# Reshaping a nanobody against an Oscillibacter DUF5348 protein

Our target was a DUF5348 domain-containing protein from Oscillibacter: MREGILIPDMQSGRADIHFSSDDCYGGLHCGTTMDIWLNEQWVPTRIEMDSRGWFLVGVQIETLWGQRVRIRW

The starting binder was this nanobody: QVQLQESGGGLVQAGGSLRLSCAASGSISNFYAAGWYRQAPGKEREFVAAIILDVMEKYADSVKGRFTISRDNAKNTVYLQMNSLKPEDTAVYYCAVMRDRNLAPNYWGQGTQVTVSS

Co-folded model of the target and the binder:
């Protein structure tokens, strides 16, 4: 599992995870699973897209981009 | 609401430099990404550069090494320093900001013309 920050990649038009420097996951797809850091614990979730944009399934968060996540890389 | 105002465009000789500014009004301190797009006549708007969450910068391949994006949070302003300009850089340059969970910018400036003569 590798930790990073959820980002909106303006260049590619894709959701992505920034790990460090220029190192990113390389573009997320609908259904990609990950953990989000909430209340001092890792919570399993999945990223999806609907008519209002991208979201994490089953998680109550105010903001999507900038969230601390980890993913099987 | 957010309003974006570009400035700094103009006519310049090939090899010259320009610095574009994008001043934002309203509460823009929490945008997720800010950047620049450009559109030449008869072409689709294309990505130029972006600052994403203050963690990385992205550049189109055609401008890497020549253009630099930067941000001044105190002035609520985003800059595009354009060096070694070429005639193919001639376009209307648009500032754009992303503030929601979509992957398209939410707010756009009116654009500023950059013309590079040979």
């Amino acid at each position: 599992m590798r930790e990073g920050i959820l980002i909106p990649d303006m260049q590619s038009g894709r959701a992505d995870i920034h790990f460090s420097s220029d190192d990113c996951y390389g573009g997320l797809h609908c259904g990609t699973t990950m953990d989000i850091w909430l209340n001092e614990q890792w919570v399993p979730t999945r990223i999806e897209m609907d008519s209002r944009g991208w979201f994490l399934v089953g998680v109550q968060i105010e903001t999507l981009w900038g969230q601390r996540v980890r993913i099987r890389w | 609401q957010v309003q974006l105002q570009e400035s700094g465009g103009g006519l310049v000789q090939a090899g010259g430099s320009l610095r574009l500014s994008c001043a934002a009004s309203g509460s823009i301190s929490n945008f997720y990404a800010a950047g620049w797009y450009r559109q030449a006549p008869g072409k689709e708007r294309e990505f130029v550069a972006a600052i994403i969450l203050d963690v990385m910068e992205k550049y189109a391949d055609s401008v890497k090494g020549r253009f630099t994006i930067s941000r001044d949070n105190a002035k609520n302003t985003v800059y595009l320093q354009m060096n070694s300009l070429k005639p193919e850089d001639t376009a209307v340059y648009y500032c754009a900001v992303m503030r929601d969970r979509n992957l398209a910018p939410n707010y756009w400036g009116q654009g500023t013309q950059v013309t590079v003569s040979s």

All structures and outcomes were computed rather than measured, so take any effect on binding as an educated guess. Numbering ran sequentially along each chain, without an antibody scheme.

Let's begin with the site. Target Met10 lay against binder Ala33, Tyr37, Phe47 and Ala50. The binder's CDR2 loop covered target Ile7 through Asp9, while CDR3 reached target Trp54 and Trp65. This nanobody was our first working design, the one to beat.

## Lys52, Val59 and Gly101

The first variant put lysine in place of Ile52, valine in place of Tyr59 and glycine in place of Arg101. It was far inferior by the score. No reliable pose emerged. Binder Ile52 had rested on target Ile7, Pro8 and Asp9, a largely nonpolar stretch that perhaps suited lysine poorly, but the replacements could not be judged separately.

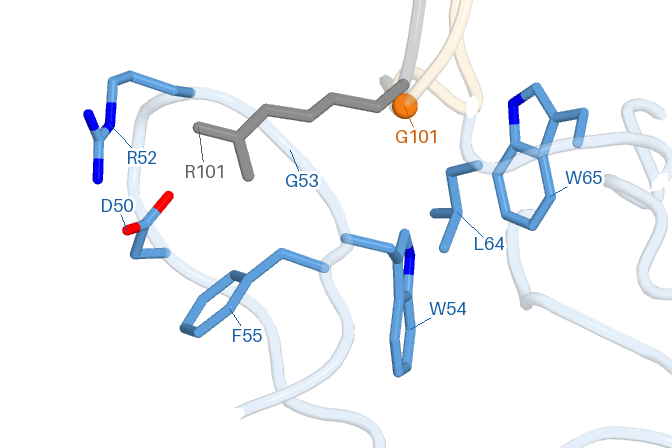
Glycine (orange) in place of Arg101 (gray), with target residues including Asp50, Arg52 and Trp54 in blue. In every panel, a dashed line is a polar contact in that particular model; the text counts only contacts that most of the models share.

## Leu33, Leu52 and His101

Next came leucine in place of both Ala33 and Ile52, with histidine in place of Arg101. This too scored as far inferior, and its placement was uncertain. Even a conservative exchange of isoleucine for leucine moves a branch point, so shape near target Pro8 and Met10 may have mattered.

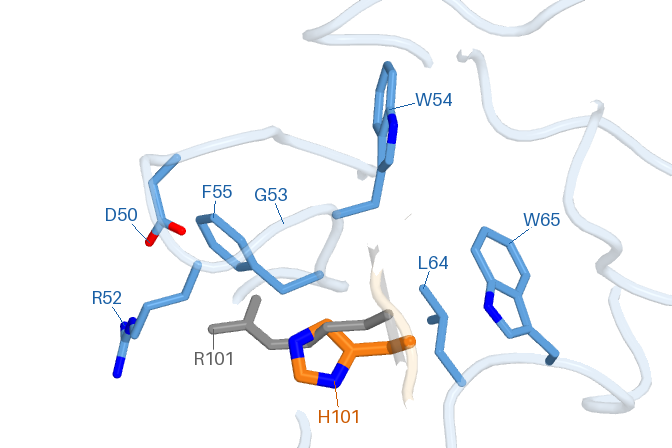
Histidine in place of Arg101, with target Asp50, Arg52 and Trp54.

## Gly101

Glycine in place of Arg101, alone, was superior by the score and entered the working design. The CDR3 arginine had formed a salt bridge with target Asp50, but sat near the like charge of target Arg52. Glycine instead made a backbone hydrogen bond to target Trp65. Relief of repulsion or loop strain plausibly outweighed the lost contacts. Suspicion for the first variant now fell on its CDR2 replacements.

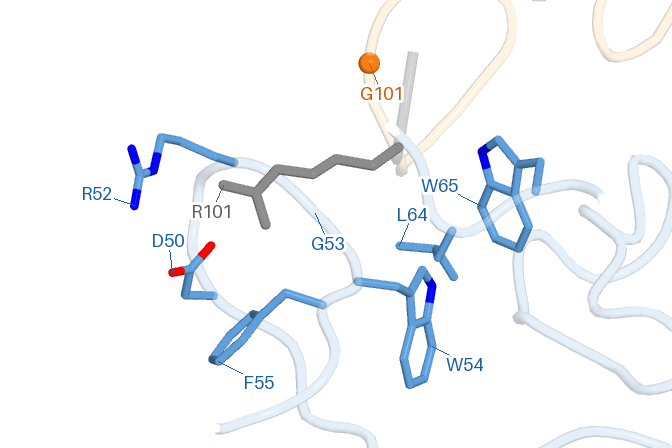
Glycine in place of Arg101, with target Asp50, Arg52 and Trp65.

## His102

With histidine in place of Asn102, the variant was inferior by the score. This CDR3 asparagine had lain against target Gly53 and hydrogen-bonded to target Trp54 and Trp65. Histidine only grazed the surface, suggesting that its ring fitted poorly into the loop as it then stood.

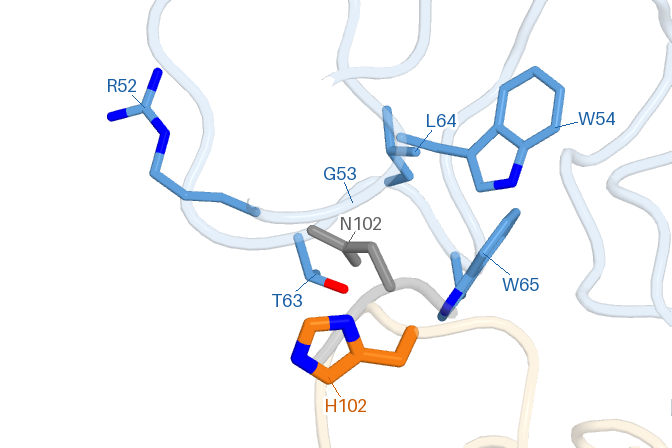
Histidine in place of Asn102, with target Gly53, Trp54 and Trp65.

## Arg32, Val33 and Met59

Arginine in place of Tyr32, valine in place of Ala33 and methionine in place of Tyr59 gave a far inferior score. In CDR1, Tyr32 had hydrogen-bonded to target Thr63 and leaned on target Trp65, whereas arginine found no lasting partner. Valine added contact with target Pro8, apparently too little to compensate, and position 59 stayed peripheral.

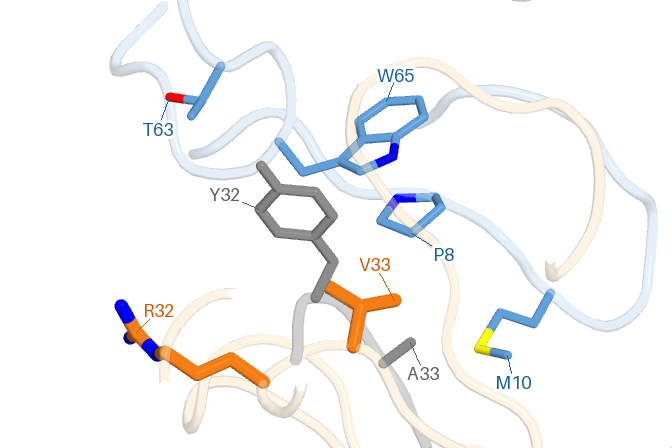
Arginine in place of Tyr32 and valine in place of Ala33, with target Met10, Thr63 and Trp65.

## Pro32, Val33 and His53

This variant combined proline in place of Tyr32, valine in place of Ala33 and histidine in place of Leu53. By the score it was far inferior. Without a dependable pose we could only speculate: proline constrained the CDR1 backbone, and histidine offered target Ile7 a more polar partner.

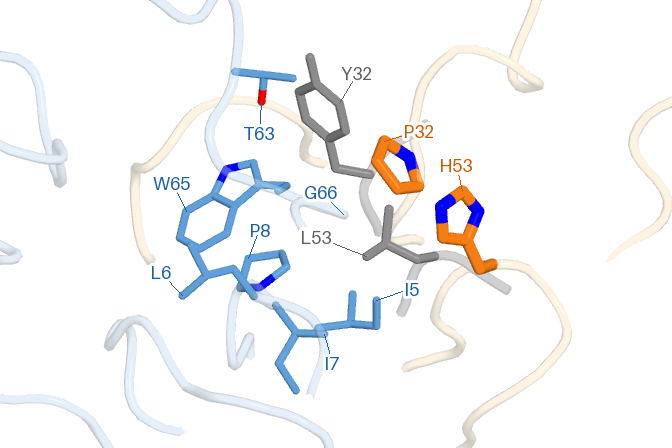
Proline in place of Tyr32 and histidine in place of Leu53, overlaid on the earlier pose, with target Ile7 and Trp65.

## Val33, Val52 and Asn53

Valine in place of both Ala33 and Ile52, with asparagine in place of Leu53, proved far inferior by the score. The binder shifted. Its Ile52 and Leu53 had both covered target Ile7; now Val52 met target Trp65 and Asn53 had no stable contact. Thinning this hydrophobic patch may have let the binder slide.

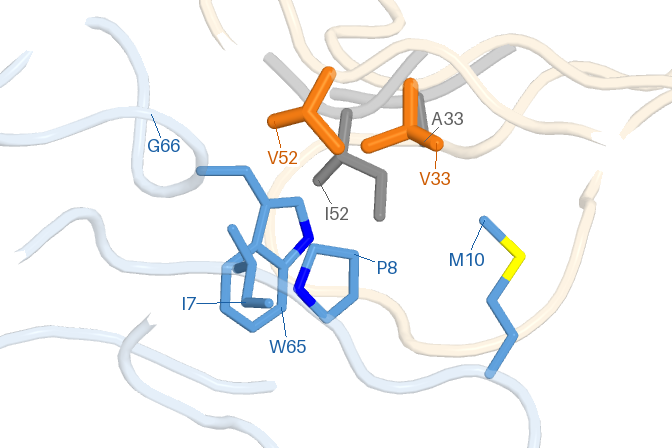
Valine in place of Ile52 and Ala33, the old binder overlaid on the new pose, with target Ile7, Pro8 and Trp65.

## Val34, Val98 and Ser103

Then came valine in place of both Ala34 and Met98, with serine in place of Leu103. The variant was superior by the score, and all three were carried forward.

Leucine had lain against target Met49 and Gly53. Serine nestled instead among target Pro8, Arg14 and Trp65, hydrogen-bonding to target Trp54 and the Gly13 backbone. A small hydroxyl can both donate and accept, which seemed to suit this spot. Binder Val98 touched target Pro8 and Met10, while Val34 stayed marginal. No replacement could claim sole credit.

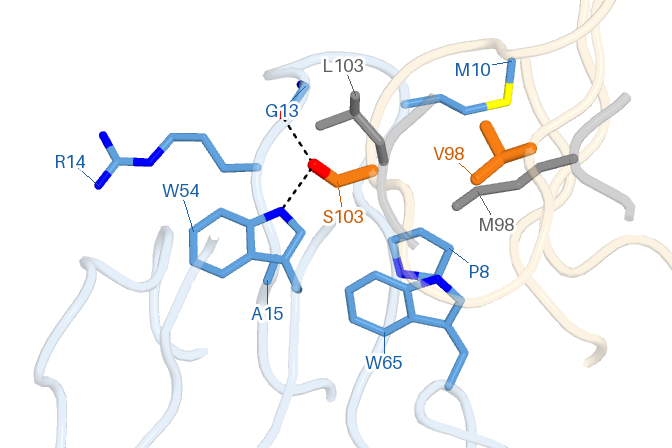
Serine in place of Leu103 and valine in place of Met98, with target Pro8, Met10, Gly13 and Trp54.

## Gly55, Thr100 and Tyr103

Glycine in place of Val55, threonine in place of Asp100 and tyrosine in place of Ser103 scored as far inferior. Each gave something up. Glycine lost target Ile5 and His18, threonine lost aspartate's hydrogen bonds to the backbone of target Leu64 and Trp65, and tyrosine, probably too large for serine's niche, merely brushed target Trp65.

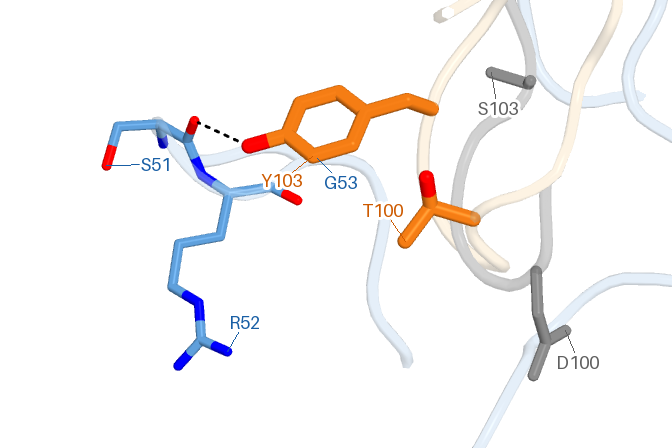
Tyrosine in place of Ser103 and threonine in place of Asp100, the old binder overlaid on the new pose, with target Ser51, Arg52 and Gly53.

## Pro99

Proline in place of Arg99 left the score essentially unchanged, so arginine stayed. Both residues only skimmed target Trp65, which probably explained why this CDR3 position tolerated such different chemistry.

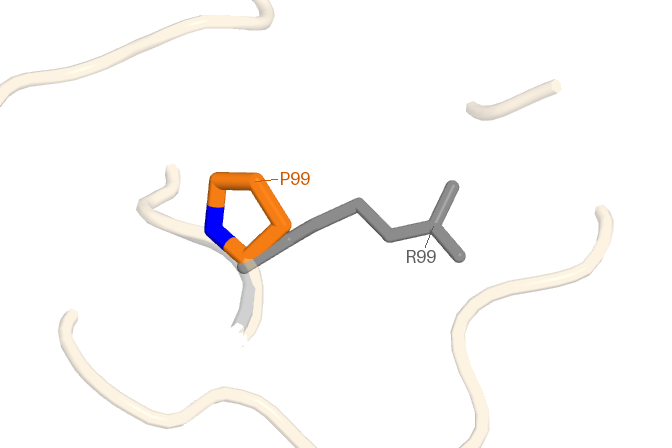
Proline in place of Arg99, with no target residue near enough to draw.

## Leu55, Tyr101 and Ala105

A variant with leucine in place of Val55, tyrosine in place of Gly101 and alanine in place of Pro105 scored about level and was not kept. Leucine preserved the contacts with target Ile5 and His18, and Pro105 had offered little to lose. Tyrosine met target Thr63 and traded a backbone hydrogen bond with target Trp54 for one with Leu64. Position 101 evidently had room for bulk.

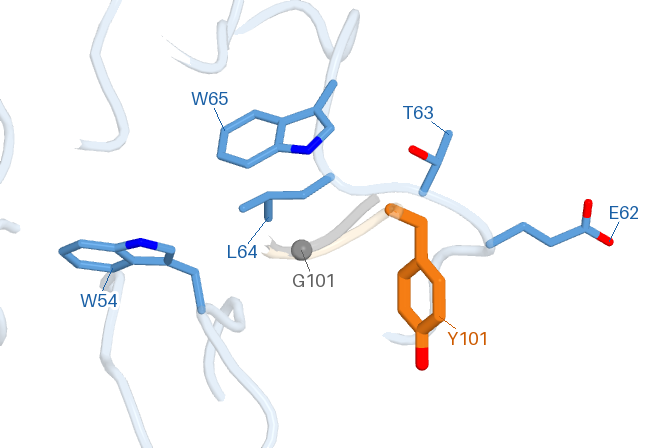
Tyrosine in place of Gly101, with target Trp54, Thr63 and Leu64.

## Leu55, Leu58 and Phe103

With leucine in place of both Val55 and Lys58, and phenylalanine in place of Ser103, the score was far inferior. Leu55 again kept its contacts, pointing us toward the other two. Leu58 gave up the salt bridge to target Asp9. Phenylalanine reached target Trp54 and Trp65, but its ring could not supply serine's hydrogen bonds.

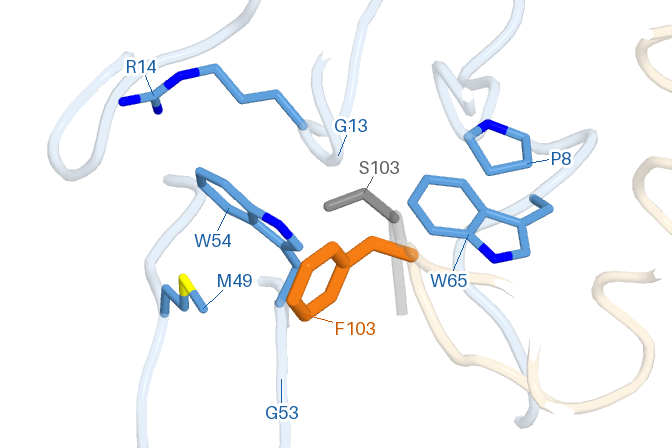
Phenylalanine in place of Ser103, with target Gly13, Met49, Trp54 and Trp65.

## Tyr31, His102 and Thr104

Tyrosine in place of Phe31, histidine in place of Asn102 and threonine in place of Ala104 were together superior by the score, and joined the working design. Position 31 remained off the interface. Histidine kept a backbone hydrogen bond to target Trp65 and added a bond to the backbone of target Arg52, while threonine gained contact with target Gly13.

Recall that histidine alone had been inferior. Either the loop now carrying Ser103 presented it differently, or its companions supplied the gain.

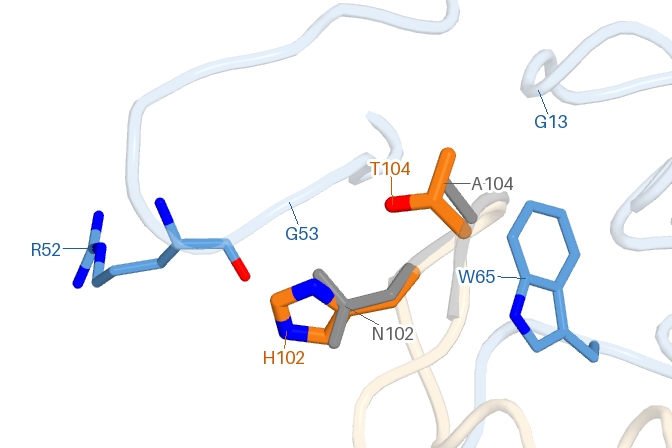
Histidine in place of Asn102 and threonine in place of Ala104, with target Gly13, Arg52 and Trp65.

## Ile34, Leu59 and Glu103

Isoleucine in place of Val34, leucine in place of Tyr59 and glutamate in place of Ser103 yielded an inferior score. Glutamate kept the hydrogen bond to target Trp54 but lost the one to the Gly13 backbone, perhaps because a carboxylate cannot donate. Position 59 lost its backbone bond to target Gln11, while position 34 remained marginal.

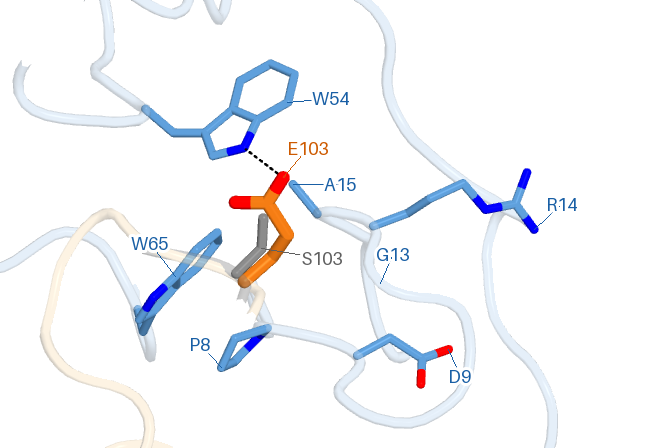
Glutamate in place of Ser103, with target Gly13, Arg14 and Trp54.

## Ile32, Arg58 and Thr105

Next were isoleucine in place of Tyr32, arginine in place of Lys58 and threonine in place of Pro105. The score rated this variant inferior. Isoleucine still touched target Trp65, and threonine found no partner. Arginine retained the salt bridge to target Asp9 but not lysine's close fit against Asp9 and Gln11, hinting that charge alone was insufficient.

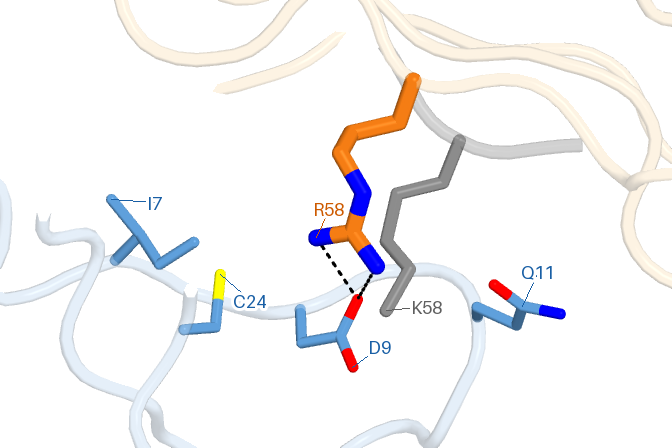
Arginine in place of Lys58, with target Asp9 and Gln11.

## Arg32, Phe56 and Gly100

Arginine in place of Tyr32, phenylalanine in place of Met56 and glycine in place of Asp100 came out inferior by the score. Arginine did reach target Thr63 and Trp65 this time. Flexible methionine had spanned target His18, Asp22 and Cys24, whereas the rigid ring met Ile7 and His18. Glycine surrendered aspartate's hold on target Thr63 and Leu64, another plausible cost.

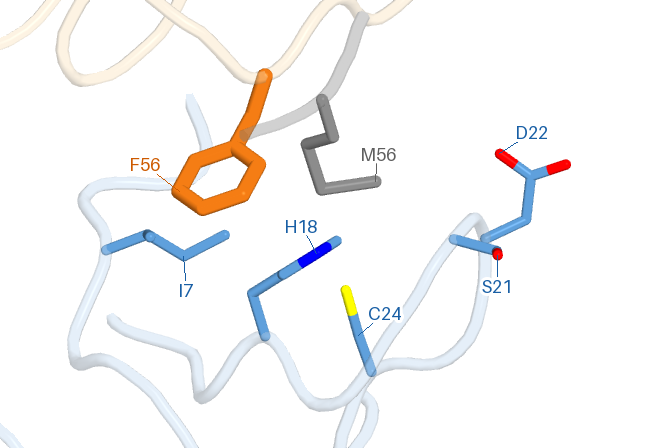
Phenylalanine in place of Met56, with target Ile7, His18, Asp22 and Cys24.

## What this target wanted

The best design overall, far superior to the start by the score, carried Tyr31, Val34, Val98, Gly101, His102, Ser103 and Thr104: QVQLQESGGGLVQAGGSLRLSCAASGSISNYYAVGWYRQAPGKEREFVAAIILDVMEKYADSVKGRFTISRDNAKNTVYLQMNSLKPEDTAVYYCAVVRDGHSTPNYWGQGTQVTVSS

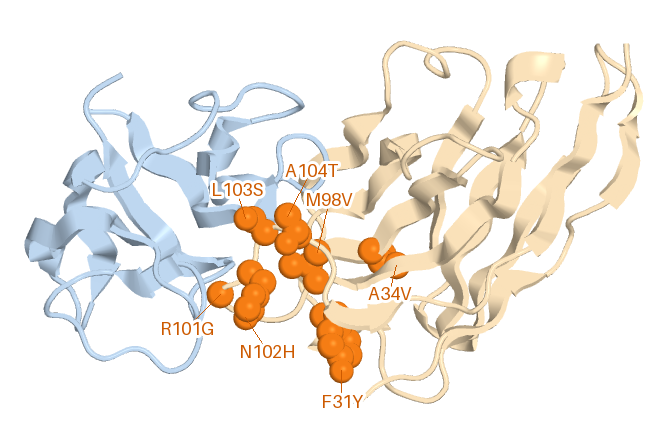
The whole final complex, target pale blue and binder pale orange, with side chains that differ from the start as orange spheres.

Its interface was confidently predicted. The predictions favored a hydrophobic cradle for target Met10, built from binder Ala33, Tyr37, Phe47, Ala50 and Val98. Nearby, they favored aliphatic Ile52 and Leu53 over target Ile7, nonpolar residues at 55 and 56 beside target His18, aromatic Tyr32 against target Trp65, and Lys58 paired with target Asp9.

In CDR3 they favored hydrogen bonds, largely to the target's backbone, from Asp100, Gly101, His102 and a small hydroxyl-bearing residue at 103. Only glycine in place of Arg101 was shown to help by itself.

As for what to avoid, the predictions went against every variant that enlarged binder Ala33, replaced Tyr32, Ile52, Lys58 or Asp100, or put an aromatic or acidic side chain at 103. Those replacements always came in company, so each warning remained an inference.